# Point mutations in a minibinder against a Thermoprotei CRM domain-containing protein

A phenylalanine projecting from a helix, with charged residues on either side, marked the site studied on this CRM domain-containing protein from Thermoprotei. The site also took in the target's N-terminal helix and neighbouring strands, and a 93-residue minibinder faced it with its second and third helices. All structures, and all effects of mutations on binding, were computed rather than measured.

Target sequence: MSKKLKELKKYCQQRKPDVRIGKAGISEGILKEIDRRLEEQGIVKVKILKAAFNVEKKDRFQIAKEVAEKLGAVLVEVRGKTFTVYREKRARRKNLKPVRE

Starting binder sequence: SPEQRRELNRLKRELARGMERLAREFIERLRREGPSREILRAARRAAEARLRYKFNLIEELGLPASHHDYIEMYRAAQNAISAVLEEAMRLAQ

Backbone model:
């Protein structure tokens, strides 16, 4: 099996979430935290707590897609009540206004 | 090299099209046979097998795949699996 595939599966499927979306839902605060971590490490695993589903009234795919879109990130995987987003570091991109800035 | 970059891009496009076809085929199967965990497992196995084959080929040929290239290919497989799962959930309501 490819060494790279094992690494990606481990990173996306087996690690603990970096960030949790809770009762505040897809808030400006949580988006700013995910943005910061994307700039630090390029990839972020997000857990969607039960309270977030109740507040947003959206399924896990809808929440994951909205977060990825708002942050200009690639939605890599949706698995259970988690999802993973990826983005190249902003230093390599021209200074465009992201949705949150 | 430019030739290696072109070959890598060809393989990436081939994988993306294959994943889209895979999703359509399993969605059609879900619509014919009804939602089942067996169909979902088969879709995941098929997508992962295609992804594994392509990663091994890229490594064997020594093509200059970046981290971003691997992420894009991994995403294509996960998008296909998610599309099949989404349809299964819709059919089960």
């Amino acid at each position: 099996m490819s060494k790279k595939l094992k690494e990606l599966k481990k990173y996306c499927q087996q690690r603990k979430p970096d960030v949790r979306i809770g009762k505040a839902g897809i808030s400006e605060g949580i988006l700013k935290e995910i943005d910061r971590r994307l700039e630090e490490q390029g990839i972020v695993k997000v857990k969607i707590l039960k309270a977030a589903f109740n507040v947003e009234k959206k399924d896990r795919f809808q929440i994951a897609k909205e977060v990825a879109e708002k942050l200009g990130a690639v939605l890599v995987e949706v698995r259970g009540k988690t999802f993973t987003v990826y983005r190249e570091k902003r230093a390599r991109r021209k200074n465009l206004k992201p949705v949150r800035e | 090299s430019p030739e290696q970059r072109r070959e890598l891009n060809r393989l990436k496009r081939e994988l993306a099209r294959g994943m889209e076809r895979l999703a359509r085929e399993f969605i059609e199967r879900l619509r014919r046979e009804g939602p089942s965990r067996e169909i979902l497992r088969a879709a995941r196995r098929a997508a992962e097998a295609r992804l594994r084959y392509k990663f091994n080929l890229i490594e064997e040929l020594g093509l200059p795949a970046s981290h971003h290239d691997y992420i894009e290919m991994y995403r294509a497989a996960q998008n296909a699996i998610s599309a099949v799962l989404e349809e299964a959930m819709r059919l089960a309501q």

Each variant was compared with the parent sequence, meaning the best design up to that point.

## L85E

Binder L85, on helix 3, rested against target F61. For the L85E variant, the predicted strength of binding grew substantially. E85 formed a salt bridge with target R60, and binder M89 gained contact with target D59. Pairing with the arginine was probably worth more here than a hydrophobic contact with the ring. L85E was carried forward.

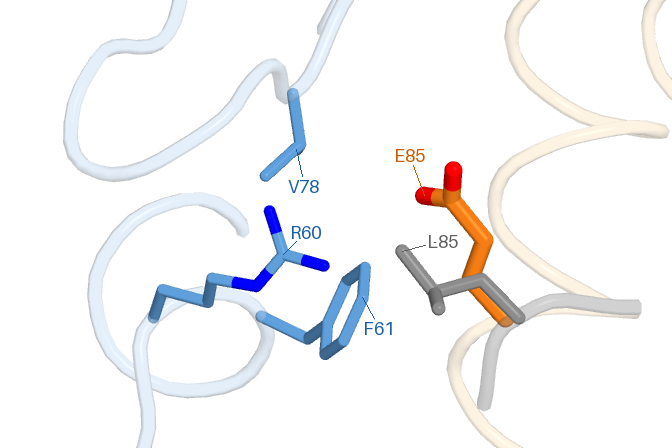
L85E near target R60, F61 and V78, with the old side chain in gray, the new one in orange and target residues in blue. These views use one predicted model apiece and draw its polar contacts as dashes; the discussion ignores those that don't recur across predictions.

## F55L

Binder F55, on helix 2, lay against S2, K4, L5 and L8 at the target's N-terminal end. The model suggested that F55L left affinity far lower than before. The variant could not be placed reliably on the target, so its contacts were unknown. Leucine is also hydrophobic, but it may have been too small to cover the surface spanned by the ring. F55 was retained.

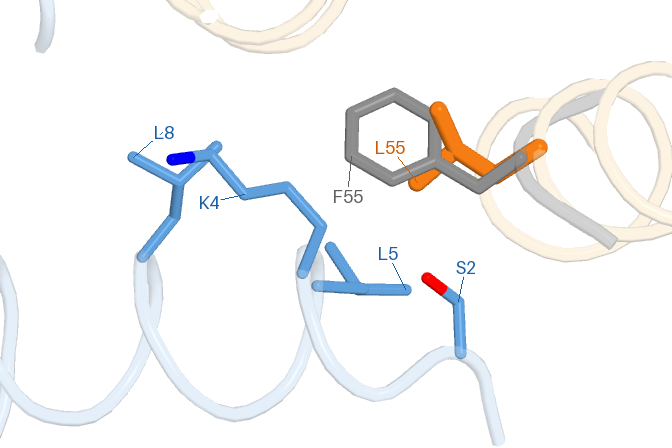
F55L, overlaid on the parent's pose, with target S2, K4, L5 and L8.

## R75K

Binder R75, on helix 3, ran along the target strand residues V74, L75 and V76. With R75K, the calculations indicated, binding would probably be compromised. Lysine still met V74 and V76 but no longer reached L75. Since the charge was unchanged, arginine's length and flat guanidinium group probably made the difference, and R75 stayed.

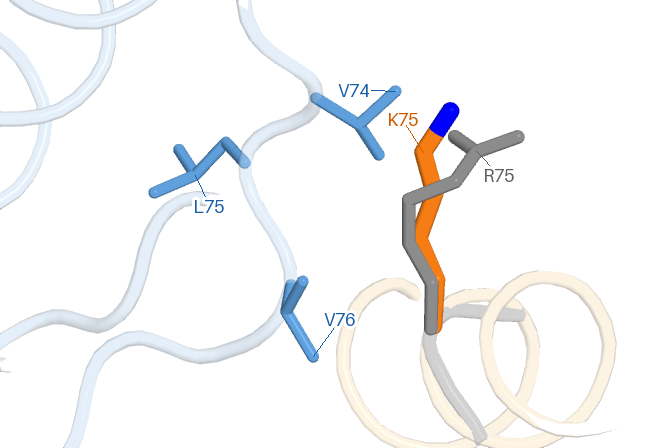
R75K beside target V74, L75 and V76.

## I71M

In the parent sequence, I71 on helix 3 touched target Y86. What I71M did to predicted binding was essentially nothing. Methionine kept that contact and added target Y11, C12 and V76, while binder Y74 stopped packing against target E77. That loss, or the cost of ordering a flexible side chain, may have offset the wider reach. The mutation was not adopted.

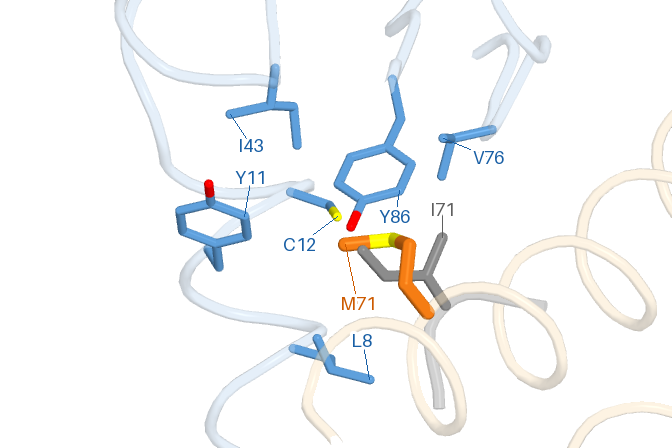
I71M among target L8, Y11, C12, I43, V76 and Y86.

## R52Y

Binder R52, on helix 2, leaned on target M1 and L5. In this model, R52Y appeared to leave the binder much worse at binding the target. No dependable complex emerged. A rigid aromatic ring may have fitted poorly beside the target's N-terminus, where arginine could bend aside. The parent sequence was unchanged.

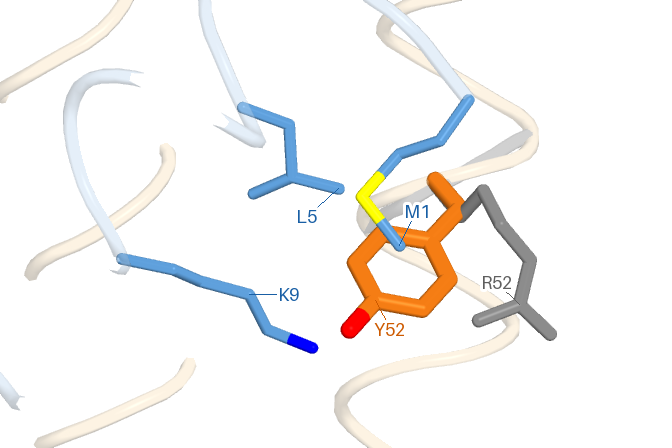
R52Y, superimposed on the parent's pose, with target M1, L5 and K9.

## L51R

Binder L51, on helix 2, made a leucine-to-leucine contact with target L5. For the L51R variant, the computed strength of binding shrank sharply, and the binder's placement became uncertain. The mutation put a positive charge at a nonpolar contact and near target K9, either of which could have been costly. Leucine was kept.

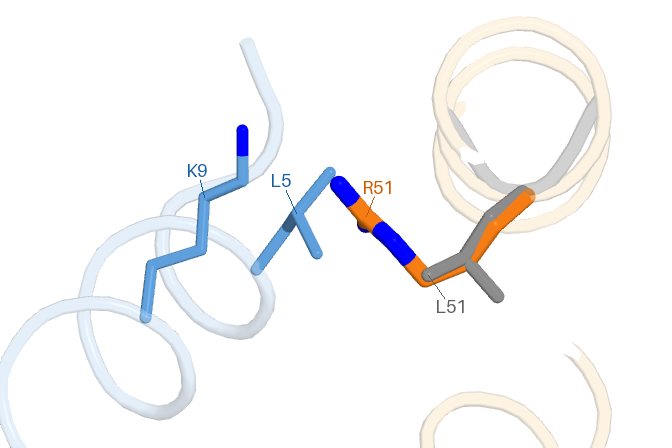
L51R, laid over the parent's pose, with target L5 and K9.

## R52F

Phenylalanine replaced binder R52, the helix 2 residue that met target M1 and L5. The model suggested that R52F left affinity far below that of the parent sequence. There was no trustworthy bound structure to inspect. The similar result with tyrosine pointed to the bulky ring, more than the hydroxyl, as the likely problem. R52F was set aside.

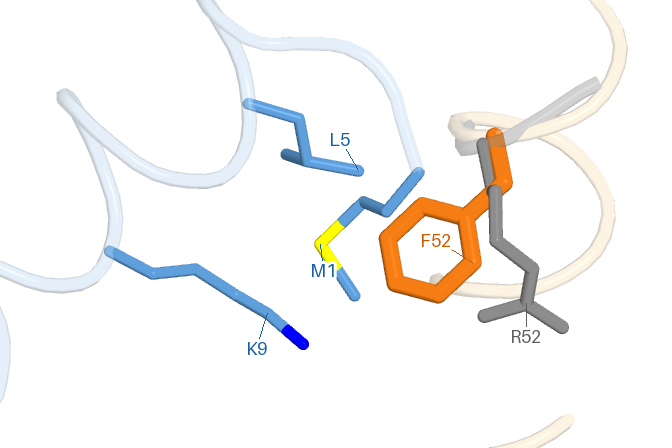
R52F, overlaid on the parent's pose, with target M1, L5 and K9.

## S82T

Binder S82, on helix 3, sat against target F61. If S82T were made, the model indicated, binding would probably be weakened. Threonine still touched F61. Elsewhere, binder I71 gained contact with target L8, and binder H67 lost a hydrogen bond to target K4. The added methyl group may have nudged the helix, which would account for changes so far away. Serine remained.

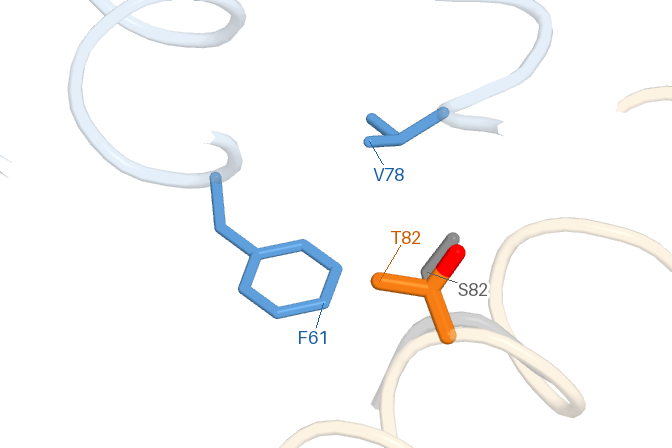
S82T next to target F61 and V78.

## S82N

The same binder serine, adjoining target F61, was changed to asparagine. Relative to the parent sequence, the predicted effect of S82N was to reduce binding. N82 contacted target F61 and V78 and hydrogen-bonded to the V78 backbone. However, binder E59 and Y74 lost packing against target S2 and E77, respectively, and the bond from binder H67 to target K4 again disappeared. Both larger residues thus seemed to disturb the wider fit, and S82 was retained.

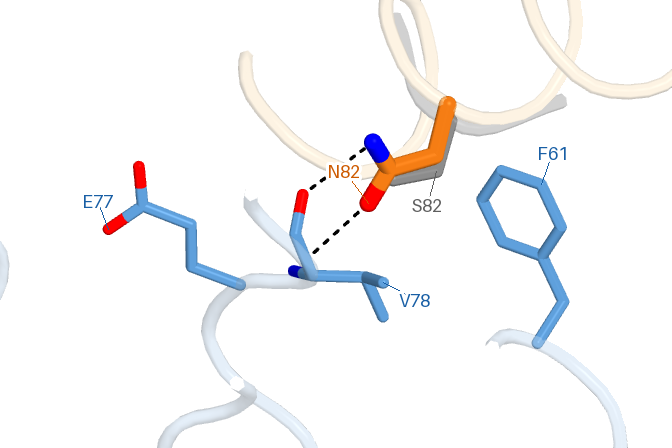
S82N with target F61, E77 and V78.

## E72L

Binder E72, on helix 3, had no consistent contact with the target. In this model, E72L appeared to make the design a better binder. Leucine settled against target V74, although binder R75 lost contact with target L75. A nonpolar side chain probably suited the valine better than a carboxylate had. E72L was carried forward, making L85E+E72L the parent sequence.

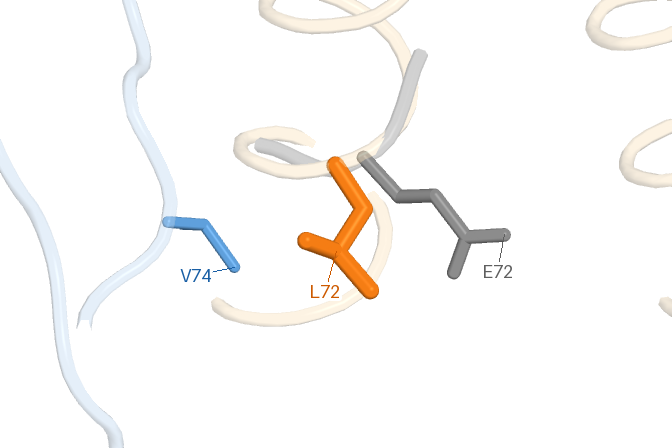
E72L beside target V74.

## E86K

Binder E86, on helix 3, touched target F61 and formed a salt bridge with K65, but also lay near the like-charged target D59. For the E86K variant, the predicted strength of binding fell. Lysine kept the F61 contact without the salt bridge, and binder R75 gained a hydrogen bond to the backbone of target L75. Pairing with K65 apparently mattered more than relieving repulsion from D59, so E86 stayed.

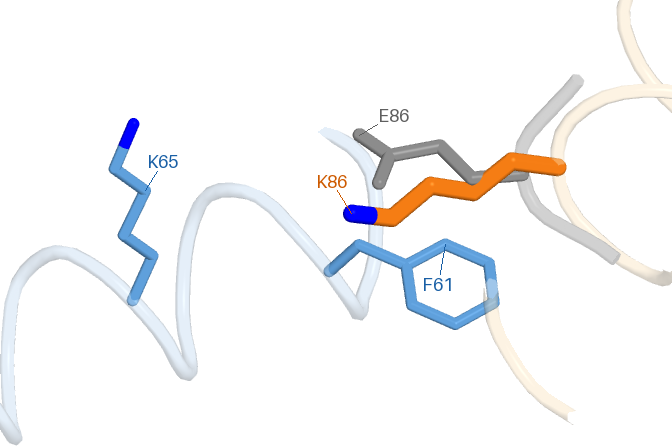
E86K with target F61 and K65.

## Y74Q

Binder Y74, on helix 3, nestled among target L5, L8, C12, V76 and E77 and hydrogen-bonded to Q13 and E77. The model suggested that Y74Q left affinity much lower than before, and it gave no reliable binding arrangement. Glutamine can form hydrogen bonds, but it presumably could not replace a ring that bridged the target's helix and strand. Tyrosine was kept.

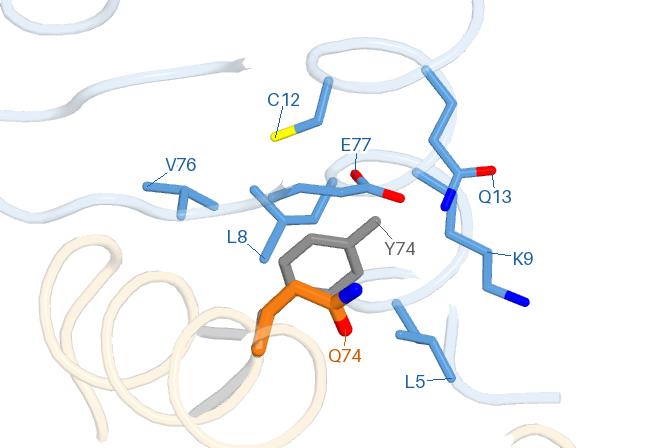
Y74Q, superimposed on the parent's pose, with target L5, L8, K9, C12, Q13, V76 and E77.

## R52S

In the current parent sequence, R52 on helix 2 touched only target L5. With R52S, according to the model, binding would probably be improved. Serine hydrogen-bonded to the backbone of target S2, and the contacts around that residue rearranged. Binder N56 traded its hydrogen bond to S2 for packing, E59 lost its hydrogen bond, and F55 no longer touched S2. Farther along, binder E48 gained a salt bridge with target K9, and binder R44 met target R79.

A small polar residue may have let helix 2 settle more favorably, consistent with the poor predictions for both aromatic rings. R52S was carried forward, giving L85E+E72L+R52S.

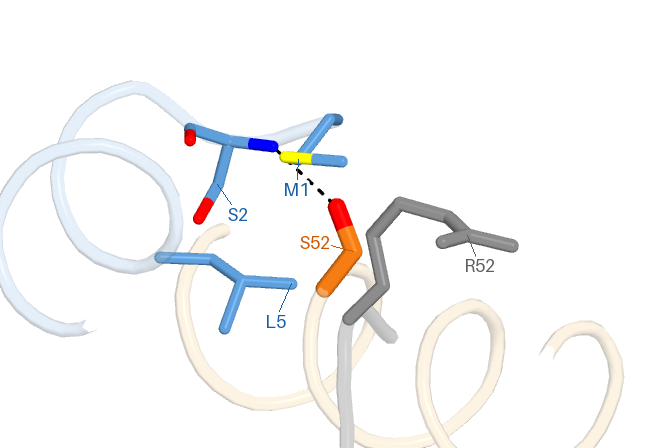
R52S near target M1, S2 and L5.

## M89E

Binder M89, near the end of helix 3, lay against target D59 and F61. Relative to the parent sequence, M89E did essentially nothing to computed binding. Glutamate kept the F61 contact, left D59 and formed a salt bridge with target R60. Because binder E85 already paired with that arginine, a second carboxylate may have added little. Methionine remained.

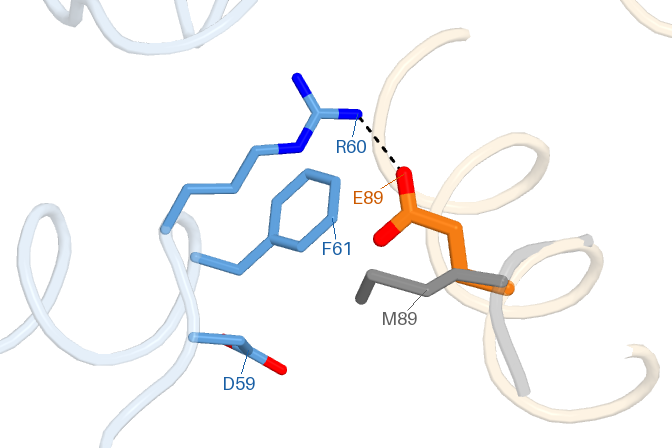
M89E with target D59, R60 and F61.

## H68R

Binder H68, on helix 3, contacted target Y86 and E88 and hydrogen-bonded to Y86. In this model, H68R appeared to leave the binder far worse at binding the target. Arginine formed a salt bridge with E88 but gave up Y86. Binder H67 also lost its packing and hydrogen bond with target Y11, and binder R44 left target R79, although binder Y74 gained a hydrogen bond to target Q13. The new interactions probably could not compensate for separating both histidines from the target's tyrosines. H68 was retained.

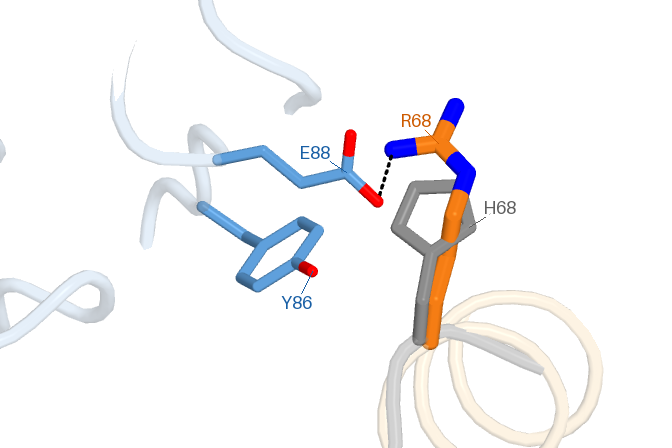
H68R beside target Y86 and E88.

## N56R

Binder N56, on helix 2, rested against target S2. For the N56R variant, the predicted strength of binding persisted at about the same level. Arginine touched the same serine and found no new partner, which suggested that its extra length and charge went unused. The mutation was not adopted.

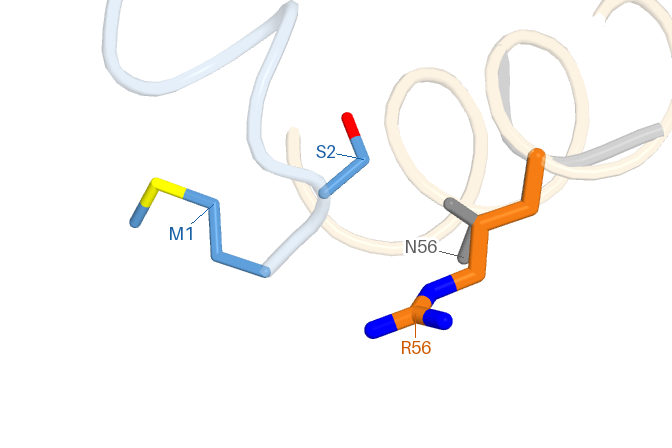
N56R near target M1 and S2.

## L85E+E72L+R52S

The best design overall was L85E+E72L+R52S. It was predicted to bind far better than the starting sequence, and its interface was modelled with confidence.

Final binder sequence: SPEQRRELNRLKRELARGMERLAREFIERLRREGPSREILRAARRAAEARLSYKFNLIEELGLPASHHDYILMYRAAQNAISAVEEEAMRLAQ

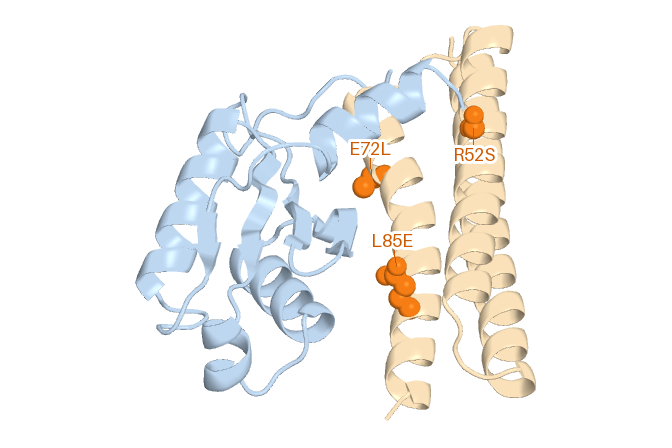
The whole final complex, with the target in pale blue, the binder in pale orange and the side chains of L85E+E72L+R52S as orange spheres.

## What the predictions favored at this site

The predictions favored an aromatic and hydrophobic core against the target's N-terminal helix: binder F55 and Y74 over target L5 and L8, with binder L51 beside L5. Along the strands, they favored histidine at binder position 68 against target Y86, leucine at 72 against target V74, and arginine over lysine at 75. Around target F61, glutamates were preferred at binder positions 85 and 86, paired with target R60 and K65. Serine was the best residue tried at both 52 and 82, where space seemed limited. Binder positions 56, 71 and 89 each tolerated the one alternative tested.

The predictions argued against removing the binder's rings at 55 or 74, introducing aromatic bulk at 52, enlarging 82, or placing a long basic side chain at 51, 68 or 86. A new salt bridge or hydrogen bond did not by itself ensure better predicted binding, particularly when contacts elsewhere were lost.